Designing a minibinder against a predicted thioesterase

The target is a predicted thioesterase from Alphaproteobacteria, possibly just one domain of it.

Target sequence: MAVFTKTVPVRFEDCDPAGIGFYPRILMMVNRLIEDFFDEALGYPWRQLHGVERRAVPTVRLEVDFKGPLRQGDALTLDLRVLKVGRSAFTVAVTGAVGGDERFVSTQVLVYTTAGSEVAALPMPDSLRSALGRYHPQ

Starting binder sequence: RRVSAKVKGSDGVPPFPRSWDAKLRIDFKIVKSDDDDDDDSLLIFDIFYEDKKDPRAKLEPTIVMELDDDDDPSRAFVEVLEELERLFSSV

Predicted structure:
């Protein structure tokens, strides 16, 4: 169904000395995409989630398969899809491509939890489940 | 500050992984402290990096992060990525 898409530059600071994208920096871009997804697509900004509701959505599993190099100056197109919506957890896929060529594929499992020092899984509110459903295949 | 790392099964820092040479998996666990005087949760991140050209060249760091009352568990992932950046940049 819906796909949330952003195109971001791979910058000098995202690369090793040979100009090849450094994977922790690339994954920080994926994290930013997920935050933007909440803010821009779901209408559920992080500030509302944590600062007002005292909730969090930590990642509990990440898998990435890097398929080709990212280089300084690449325009990296990031596509986010929701693969699964459970009671407390949801799964997103984020793919990164340059000029239509996939450079990585990833999945993340995120869990809706309490915030602060004592972290526990909670059922997602209906508003969040409904918003995620707009980006989930039928 | 509350983030520490242990590199399992390695005598040194691994070859610098690149965005085209690797499969990566990160597993997270949330556990409570064993100390009854300490309410803080621990986040344990087990990272499984595998070089595609040499599957026996693996790196399995474990990163432990303590959370306090002000922490947002959603940001723990960023702190783990920052620690990985630090570990690999020392090579």
């Amino acid at each position: 169904m819906a796909v949330f898409t952003k195109t971001v530059p791979v910058r000098f600071e995202d690369c090793d000395p040979a100009g090849i994208g450094f994977y922790p920096r690339i994954l920080m871009m994926v994290n930013r995409l997920i935050e933007d997804f909440f803010d821009e697509a779901l209408g559920y900004p992080w500030r509302q989630l944590h600062g007002v509701e005292r909730r969090a959505v930590p990642t509990v599993r990440l898998e990435v398969d890097f398929k080709g190099p990212l280089r300084q100056g690449d325009a990296l197109t990031l596509d986010l899809r929701v693969l699964k919506v459970g009671r407390s957890a949801f799964t997103v896929a984020v793919t990164g491509a340059v000029g239509g060529d996939e450079r990585f594929v990833s999945t993340q499992v995120l869990v809706y939890t309490t915030a602060g020092s004592e972290v526990a899984a909670l059922p997602m509110p209906d508003s969040l489940r409904s918003a995620l459903g707009r980006y989930h295949p039928q | 500050r509350r983030v520490s790392a242990k590199v399992k099964g390695s005598d040194g820092v691994p070859p610098f992984p690149r965005s085209w040479d690797a499969k990566l998996r990160i597993d997270f666990k949330i556990v409570k402290s064993d100390d009854d005087d300490d309410d803080d949760s621990l986040l344990i991140f087990d990272i499984f990096y595998e070089d595609k050209k040499d599957p026996r060249a693996k790196l399995e760091p474990t990163i432990v992060m303590e959370l306090d009352d002000d922490d947002d568990p959603s940001r723990a992932f960023v702190e783990v990525l920052e620690e990985l950046e630090r570990l690999f940049s020392s090579v």

All structures here are computed, and every change in binding is a prediction rather than a measurement.

1. What does I26R + L67E + L81A do to the starting binder? Its strand residue I26 pairs backbones with target L62 and rests against it, loop residue L67 grazes target G116, S117 and V119, and helix residue L81 lies on target L27 and M28. The result is a large predicted loss, so the start remains the baseline. No reliable bound arrangement emerges. Putting a charge beside L62 and shrinking a hydrophobic helix contact are both plausible causes, but their effects cannot be separated.

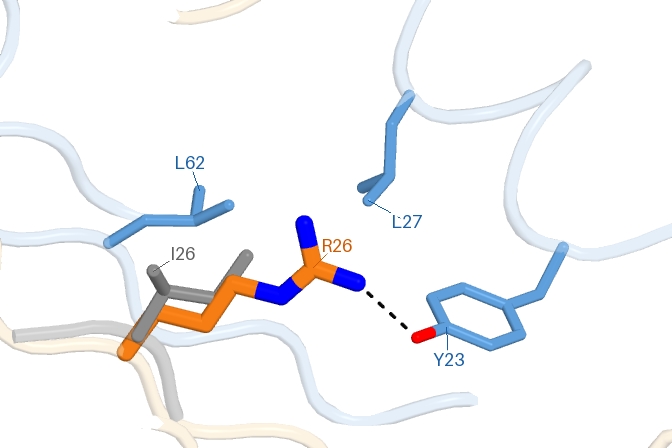
Binder mutation I26R near target Y23, L27 and L62, with the old side chain gray, the new one orange and target residues blue. Dashes in these pictures mark polar contacts in a single prediction; some don't hold up in repeat predictions, and the text doesn't count them.

2. How does A22M + R25A + S74A compare? In the binder, A22 pairs backbones with target F66, R25 lies against target E63 and the like-charged R61, and S74 touches target W46 and hydrogen-bonds to the target's V57 backbone. The design ranks about level, and the baseline stands. M22 keeps the pairing and adds contact with target Y23 and F66, while both new alanines make little contact. Either these side chains matter little or their effects cancel.

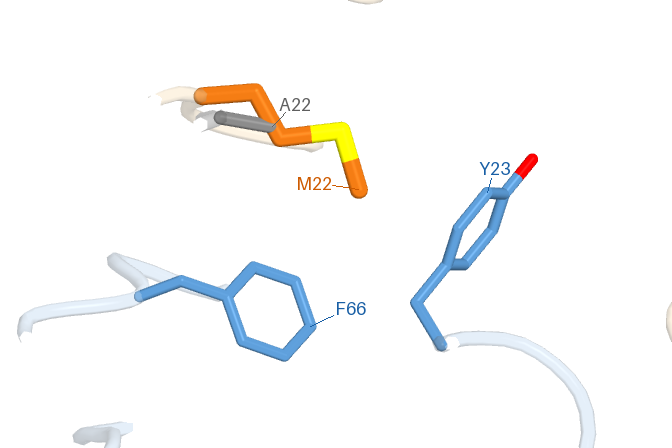
Binder mutation A22M with target Y23 and F66.

3. What follows from L24I + R25Y + I30V, all on one binder strand? L24 contacts target Y23 and V64 and pairs backbones with the latter, R25 meets target R61 and E63, and I30 touches target V119. Predicted binding is essentially unchanged, and nothing is carried forward. I24 also reaches target F66, Y25 rests on E63, and the shorter V30 nearly loses V119. The backbone pairing survives, which may explain the tolerance.

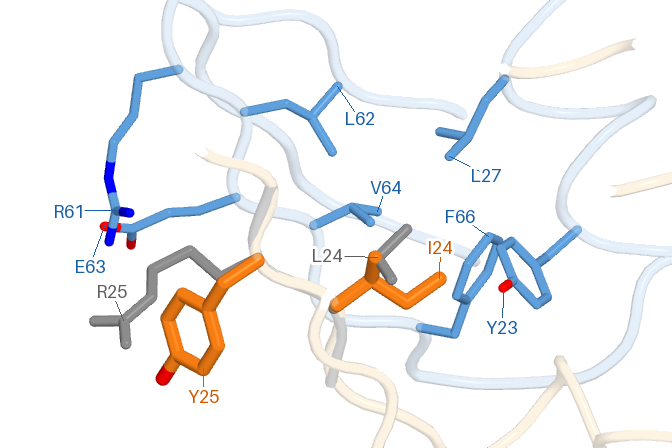
Binder mutations L24I and R25Y with target Y23, L27, R61, L62, E63, V64 and F66.

4. Does W20S + L24K + E85D shift the ranking? Binder loop residue W20 covers target G68 and P69, L24 sits on target Y23 and V64, and helix residue E85 touches target F22 and forms a salt bridge with target R25. The ranking hardly moves, so the baseline stays. S20 retains only P69, while D85 keeps the salt bridge. K24 holds leucine's contacts, probably because the hydrocarbon stem of lysine can stand in for an aliphatic side chain.

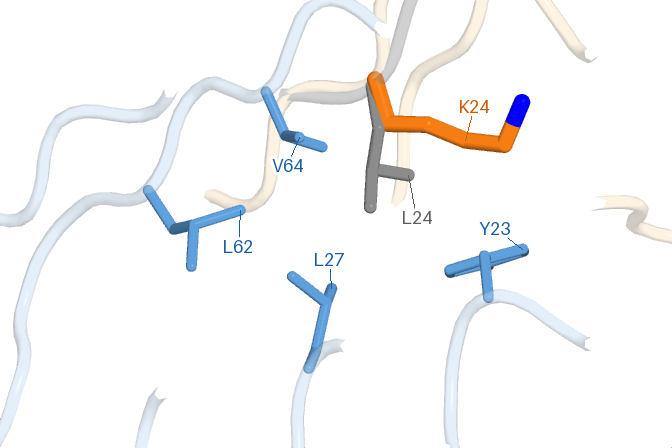
Binder mutation L24K with target Y23, L27, L62 and V64.

5. What about S19F + K32R + D72S? Binder S19, in a loop, has no lasting target contact, strand residue K32 only brushes target E118, and loop residue D72 hydrogen-bonds to target W46 and touches target H50. There is no clear predicted gain or loss, and the mutations are dropped. F19 reaches target F22 and Y23, R32 stays peripheral, and S72 gives up the hydrogen bond. The new aromatic contact may simply offset what is lost.

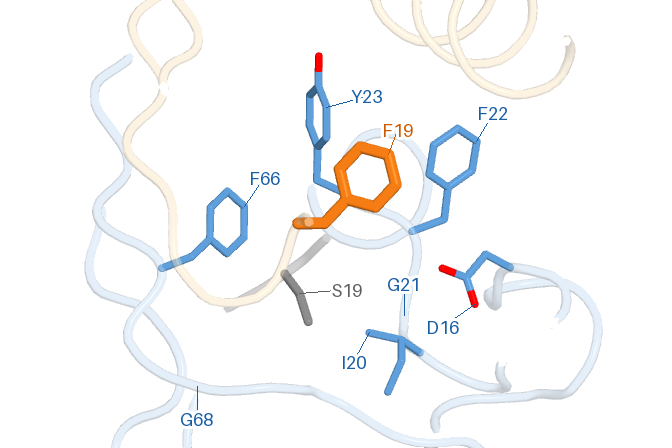
Binder mutation S19F with target D16, I20, G21, F22, Y23, F66 and G68.

6. How does the binder respond to I30M + P73D + L81H? I30 touches target V119, P73 at the start of the helix nestles among target A56, P58, A115 and V119, and L81 contacts target L27 and M28. The combination is predicted to impair binding and is discarded. The model cannot place this binder with confidence. A likely explanation is that aspartate and histidine bring polar groups onto nonpolar patches, although M30 may contribute.

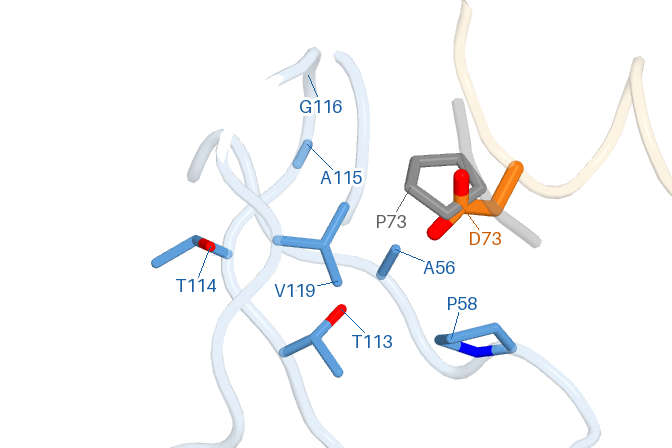
Binder mutation P73D with target A56, P58, T113, T114, A115, G116 and V119.

7. Where does D27N + F28L + L67M rank? On the binder strand, D27 forms a salt bridge with target R61, and F28 spans target T59, V60 and R61 while pairing backbones with V60. Binder L67 only skims the target loop around S117. The design ranks higher and becomes the baseline. N27 hydrogen-bonds to R61, L28 keeps the pairing with its contact narrowed to V60, and M67 settles against target S117 and V119. A less bulky strand and a better-filled loop contact could both help.

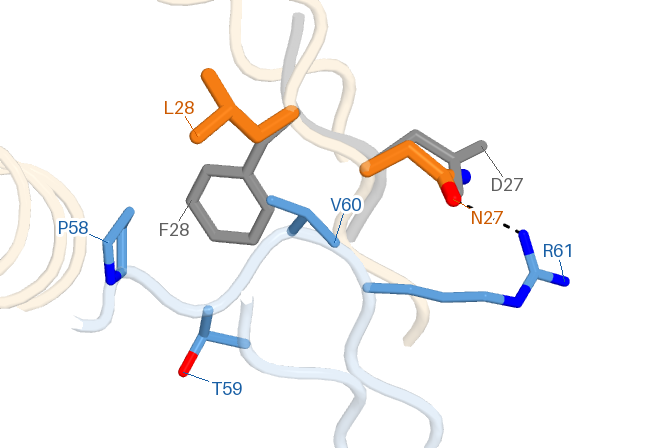
Binder mutations F28L and D27N with target P58, T59, V60 and R61.

8. What happens with R18K + L28F + Y49E? In this baseline, binder loop residue R18 forms a salt bridge with target D16, L28 lies on target V60, and Y49, on another strand, touches target Y23. The design ranks far worse and is set aside. K18 trades D16 for target I20, F28 regains target T59, and E49 almost loses Y23. The result fits a preference for leucine at 28, but the lost salt bridge and a carboxylate replacing a ring are also suspects.

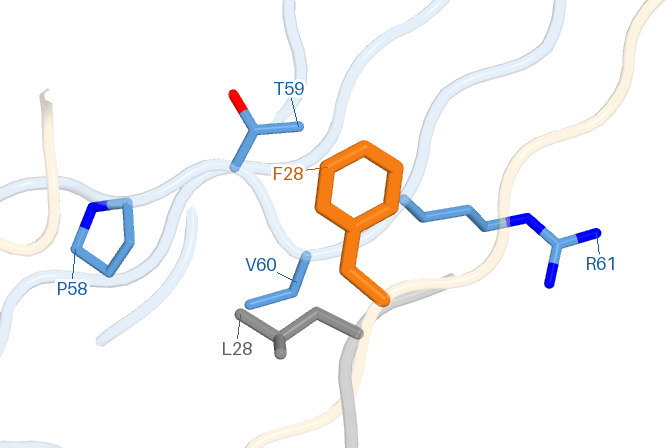
Binder mutation L28F with target P58, T59, V60 and R61.

9. What is the effect of I26Y + I30S + F77H? Binder I26 contacts target L62, I30 contacts target V119, and helix residue F77 lies against target T59 and L62. Binding is predicted to be severely impaired, and the baseline is kept. There is no trustworthy complex to inspect. As in round 1, replacing I26 accompanies a large loss, suggesting a need for a compact hydrophobic residue, though positions 30 and 77 also become more polar here.

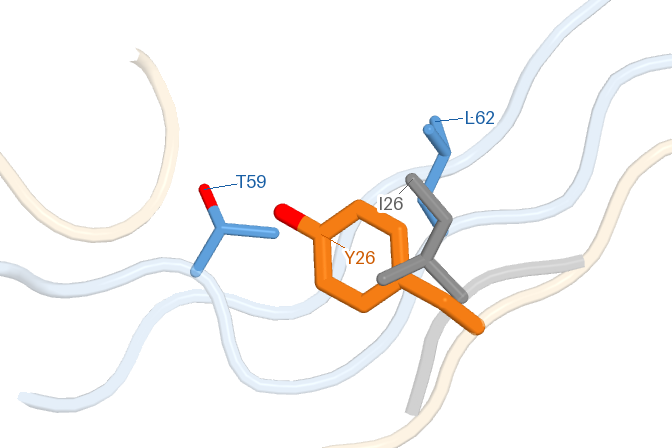
Binder mutation I26Y with target T59 and L62.

10. Does R1I + R25K + D72H make a difference? Binder R1 has no persistent target contact, R25 rests on target E63 near target R61, and D72 now hydrogen-bonds to target H50. The design ranks much the same, leaving the baseline in place. I1 makes no steady contact either, K25 still meets E63, and H72 touches target H50 and A56 and hydrogen-bonds to the target's R55 backbone. Position 72 appears to exchange one polar contact for another of similar value.

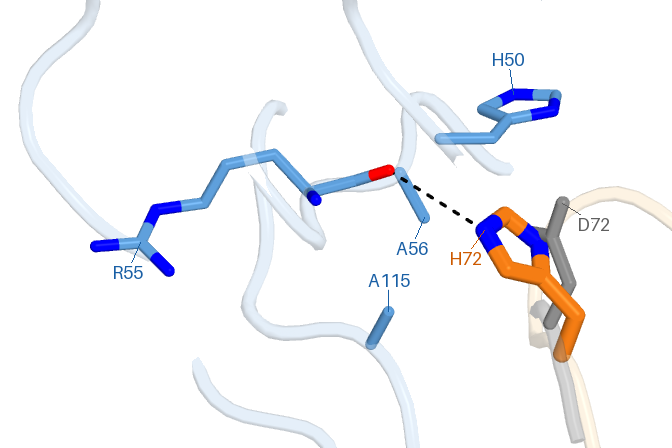
Binder mutation D72H with target H50, R55, A56 and A115.

11. How does P61V + D72N + E85D fare? Binder strand residue P61 has no regular target partner, D72 bonds to target H50, and E85 touches target F22 and P24 and forms a salt bridge with target R25. This set brings a predicted gain and is adopted. N72 bonds to the target's R55 backbone, D85 keeps the salt bridge, and V61 remains off the interface. Similar contacts appeared without benefit in rounds 4 and 10, so they do not readily explain the gain. Valine may instead steady the binder, since it suits a strand better than proline.

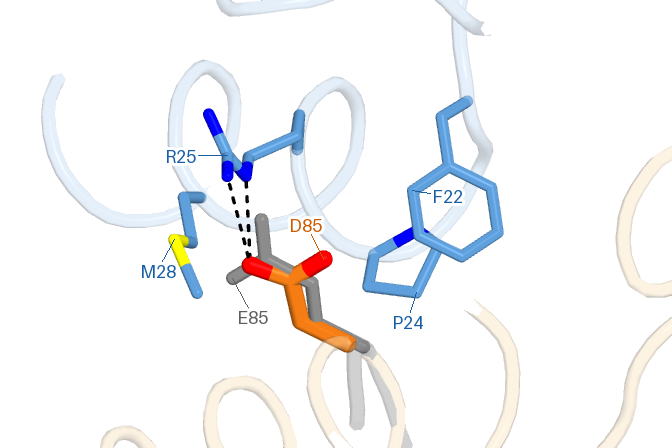
Binder mutation E85D with target F22, P24, R25 and M28.

12. What comes of S19A + Y49I + F77Y? In the current baseline, neither binder S19 nor Y49 holds a steady target contact, and F77 touches target T59. The mutations are predicted to improve binding, and all are carried forward. A19 and I49 both meet target Y23, while Y77 keeps T59 and reaches target N31. Nonpolar side chains probably cover the Y23 ring well, and the tyrosine hydroxyl may suit the polar N31, but no mutation can be credited alone.

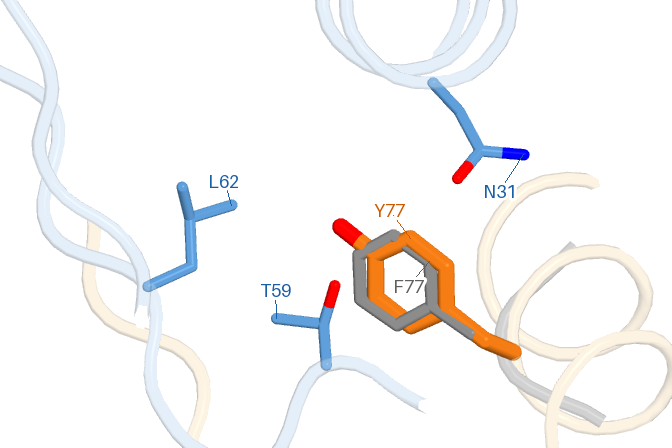
Binder mutation F77Y with target N31, T59 and L62.

13. Does P15H + F45Y + R86E matter? These binder residues lie in a loop, a strand and the helix, respectively, and none consistently touches the target. The ranking is about the same, and the baseline holds. Y45 just grazes target T59, while H15 and E86 find no steady partner. Even a charge reversal seems to be tolerated away from the interface.

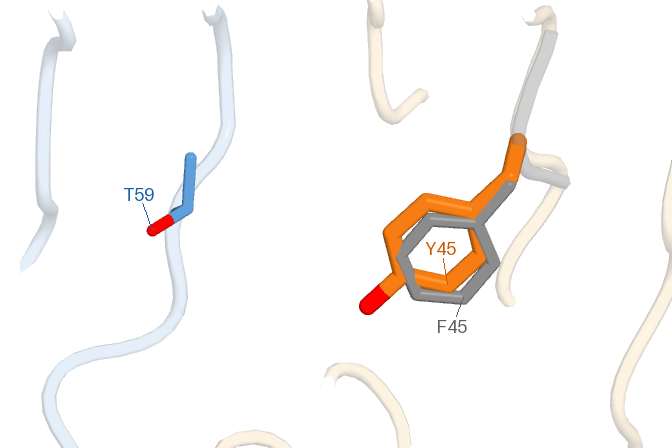
Binder mutation F45Y with target T59.

14. How does L24Y + N27E + I30M rank? Binder L24 now contacts target Y23, L27, V64 and F66, N27 only brushes target V60 and R61, and I30 touches target V119. It ranks lower and is not kept. E27 forms a salt bridge with R61 and M30 adds target T113, but Y24 loses L27. The backbone bonds from binder W20 to target G68 and binder A22 to target F66 also disappear. Since isoleucine and lysine were tolerated at 24, the bulky ring may be prying up this end of the strand, although M30 also featured in round 6's loss.

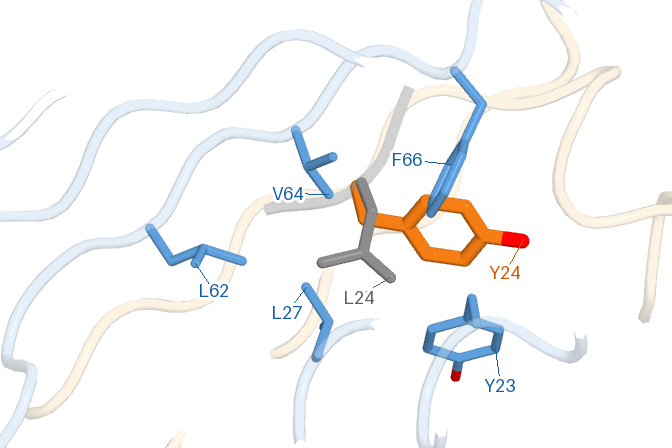
Binder mutation L24Y with target Y23, L27, L62, V64 and F66.

15. What does I49Y + N72T + P73Y change? Binder I49 touches target Y23, N72 bonds to the target's R55 backbone, and P73 sits among target A56, P58, A115 and V119. The predicted loss is large, so the baseline is retained. Y49 still touches Y23, and T72 trades its bond for contact with target H50. Y73 keeps only P58 from that pocket and bonds to the target's T59 backbone, while binder S74 loses its bond to target V57. Together with round 6, this suggests a pocket suited to something small and nonpolar.

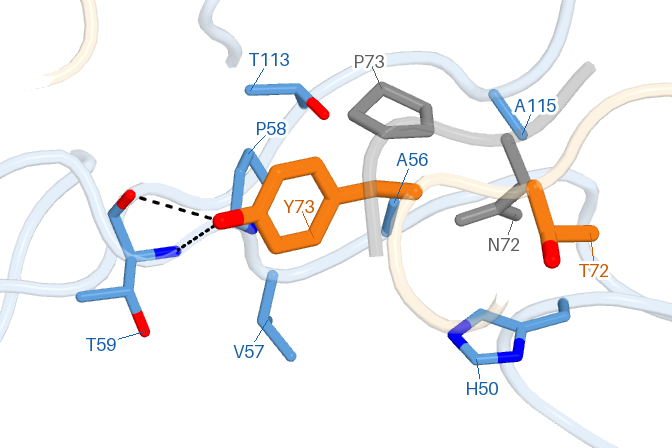
Binder mutations P73Y and N72T with target H50, A56, V57, P58, T59, T113 and A115.

16. What results from D21W + R25Y + I26D? Binder loop residue D21 makes only glancing contact with target F66, R25 rests on target E63, and I26 pairs with and lies against target L62. The design ranks far lower, and the baseline survives. W21 and Y25 keep their predecessors' contacts. D26 preserves the pairing and adds a hydrogen bond to the L62 backbone, but places a charge against a hydrophobic side chain. That is the likeliest cost, since R25Y was tolerated in round 3 and every design replacing I26 ranks far worse.

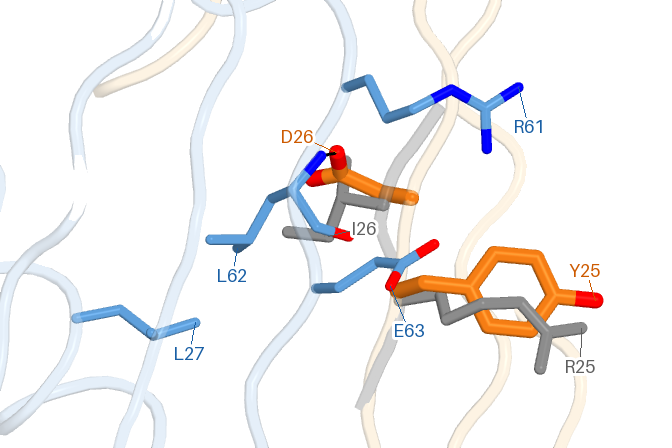
Binder mutations I26D and R25Y with target L27, R61, L62 and E63.

The best design is the baseline from round 12, which carries S19A + D27N + F28L + Y49I + P61V + L67M + D72N + F77Y + E85D. It ranks far better than the start, with a confidently predicted interface.

Final binder sequence: RRVSAKVKGSDGVPPFPRAWDAKLRINLKIVKSDDDDDDDSLLIFDIFIEDKKDPRAKLEVTIVMEMDDDDNPSRAYVEVLEELDRLFSSV

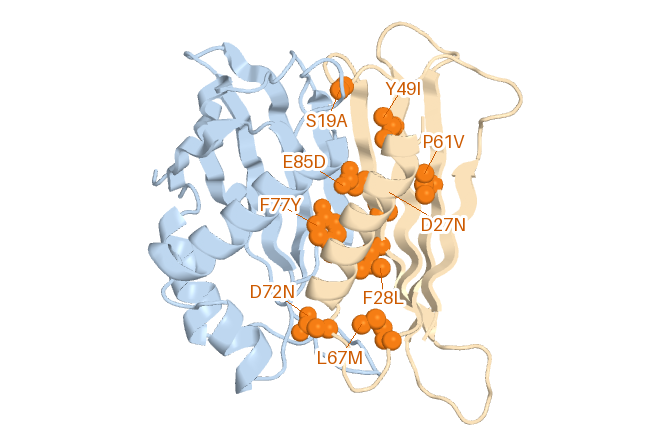
The whole final complex, with the target pale blue, the binder pale orange and side chains that differ from the start as orange spheres.

For this target, the predictions favor a binder strand whose residues 22, 24, 26 and 28 pair backbones with target F66, V64, L62 and V60. Aliphatic side chains suit it, especially isoleucine at 26, with leucine preferred at 24 and 28, while 25 is permissive. Along the binder helix, they favor proline at 73 in the pocket by target P58, tyrosine or phenylalanine at 77, leucine at 81 on target L27 and M28, and an acid at 85 facing target R25. Nonpolar binder residues at 19 and 49 cover target Y23, and I30 and M67 meet target V119.

Because mutations came in groups, these preferences are inferences. The predictions argue against charged or aromatic residues at binder position 26, tyrosine at 24, charge or bulk at 73, and small or polar replacements at 81. An added salt bridge or hydrogen bond is not expected to make up for disturbing these hydrophobic contacts or the strand pairing.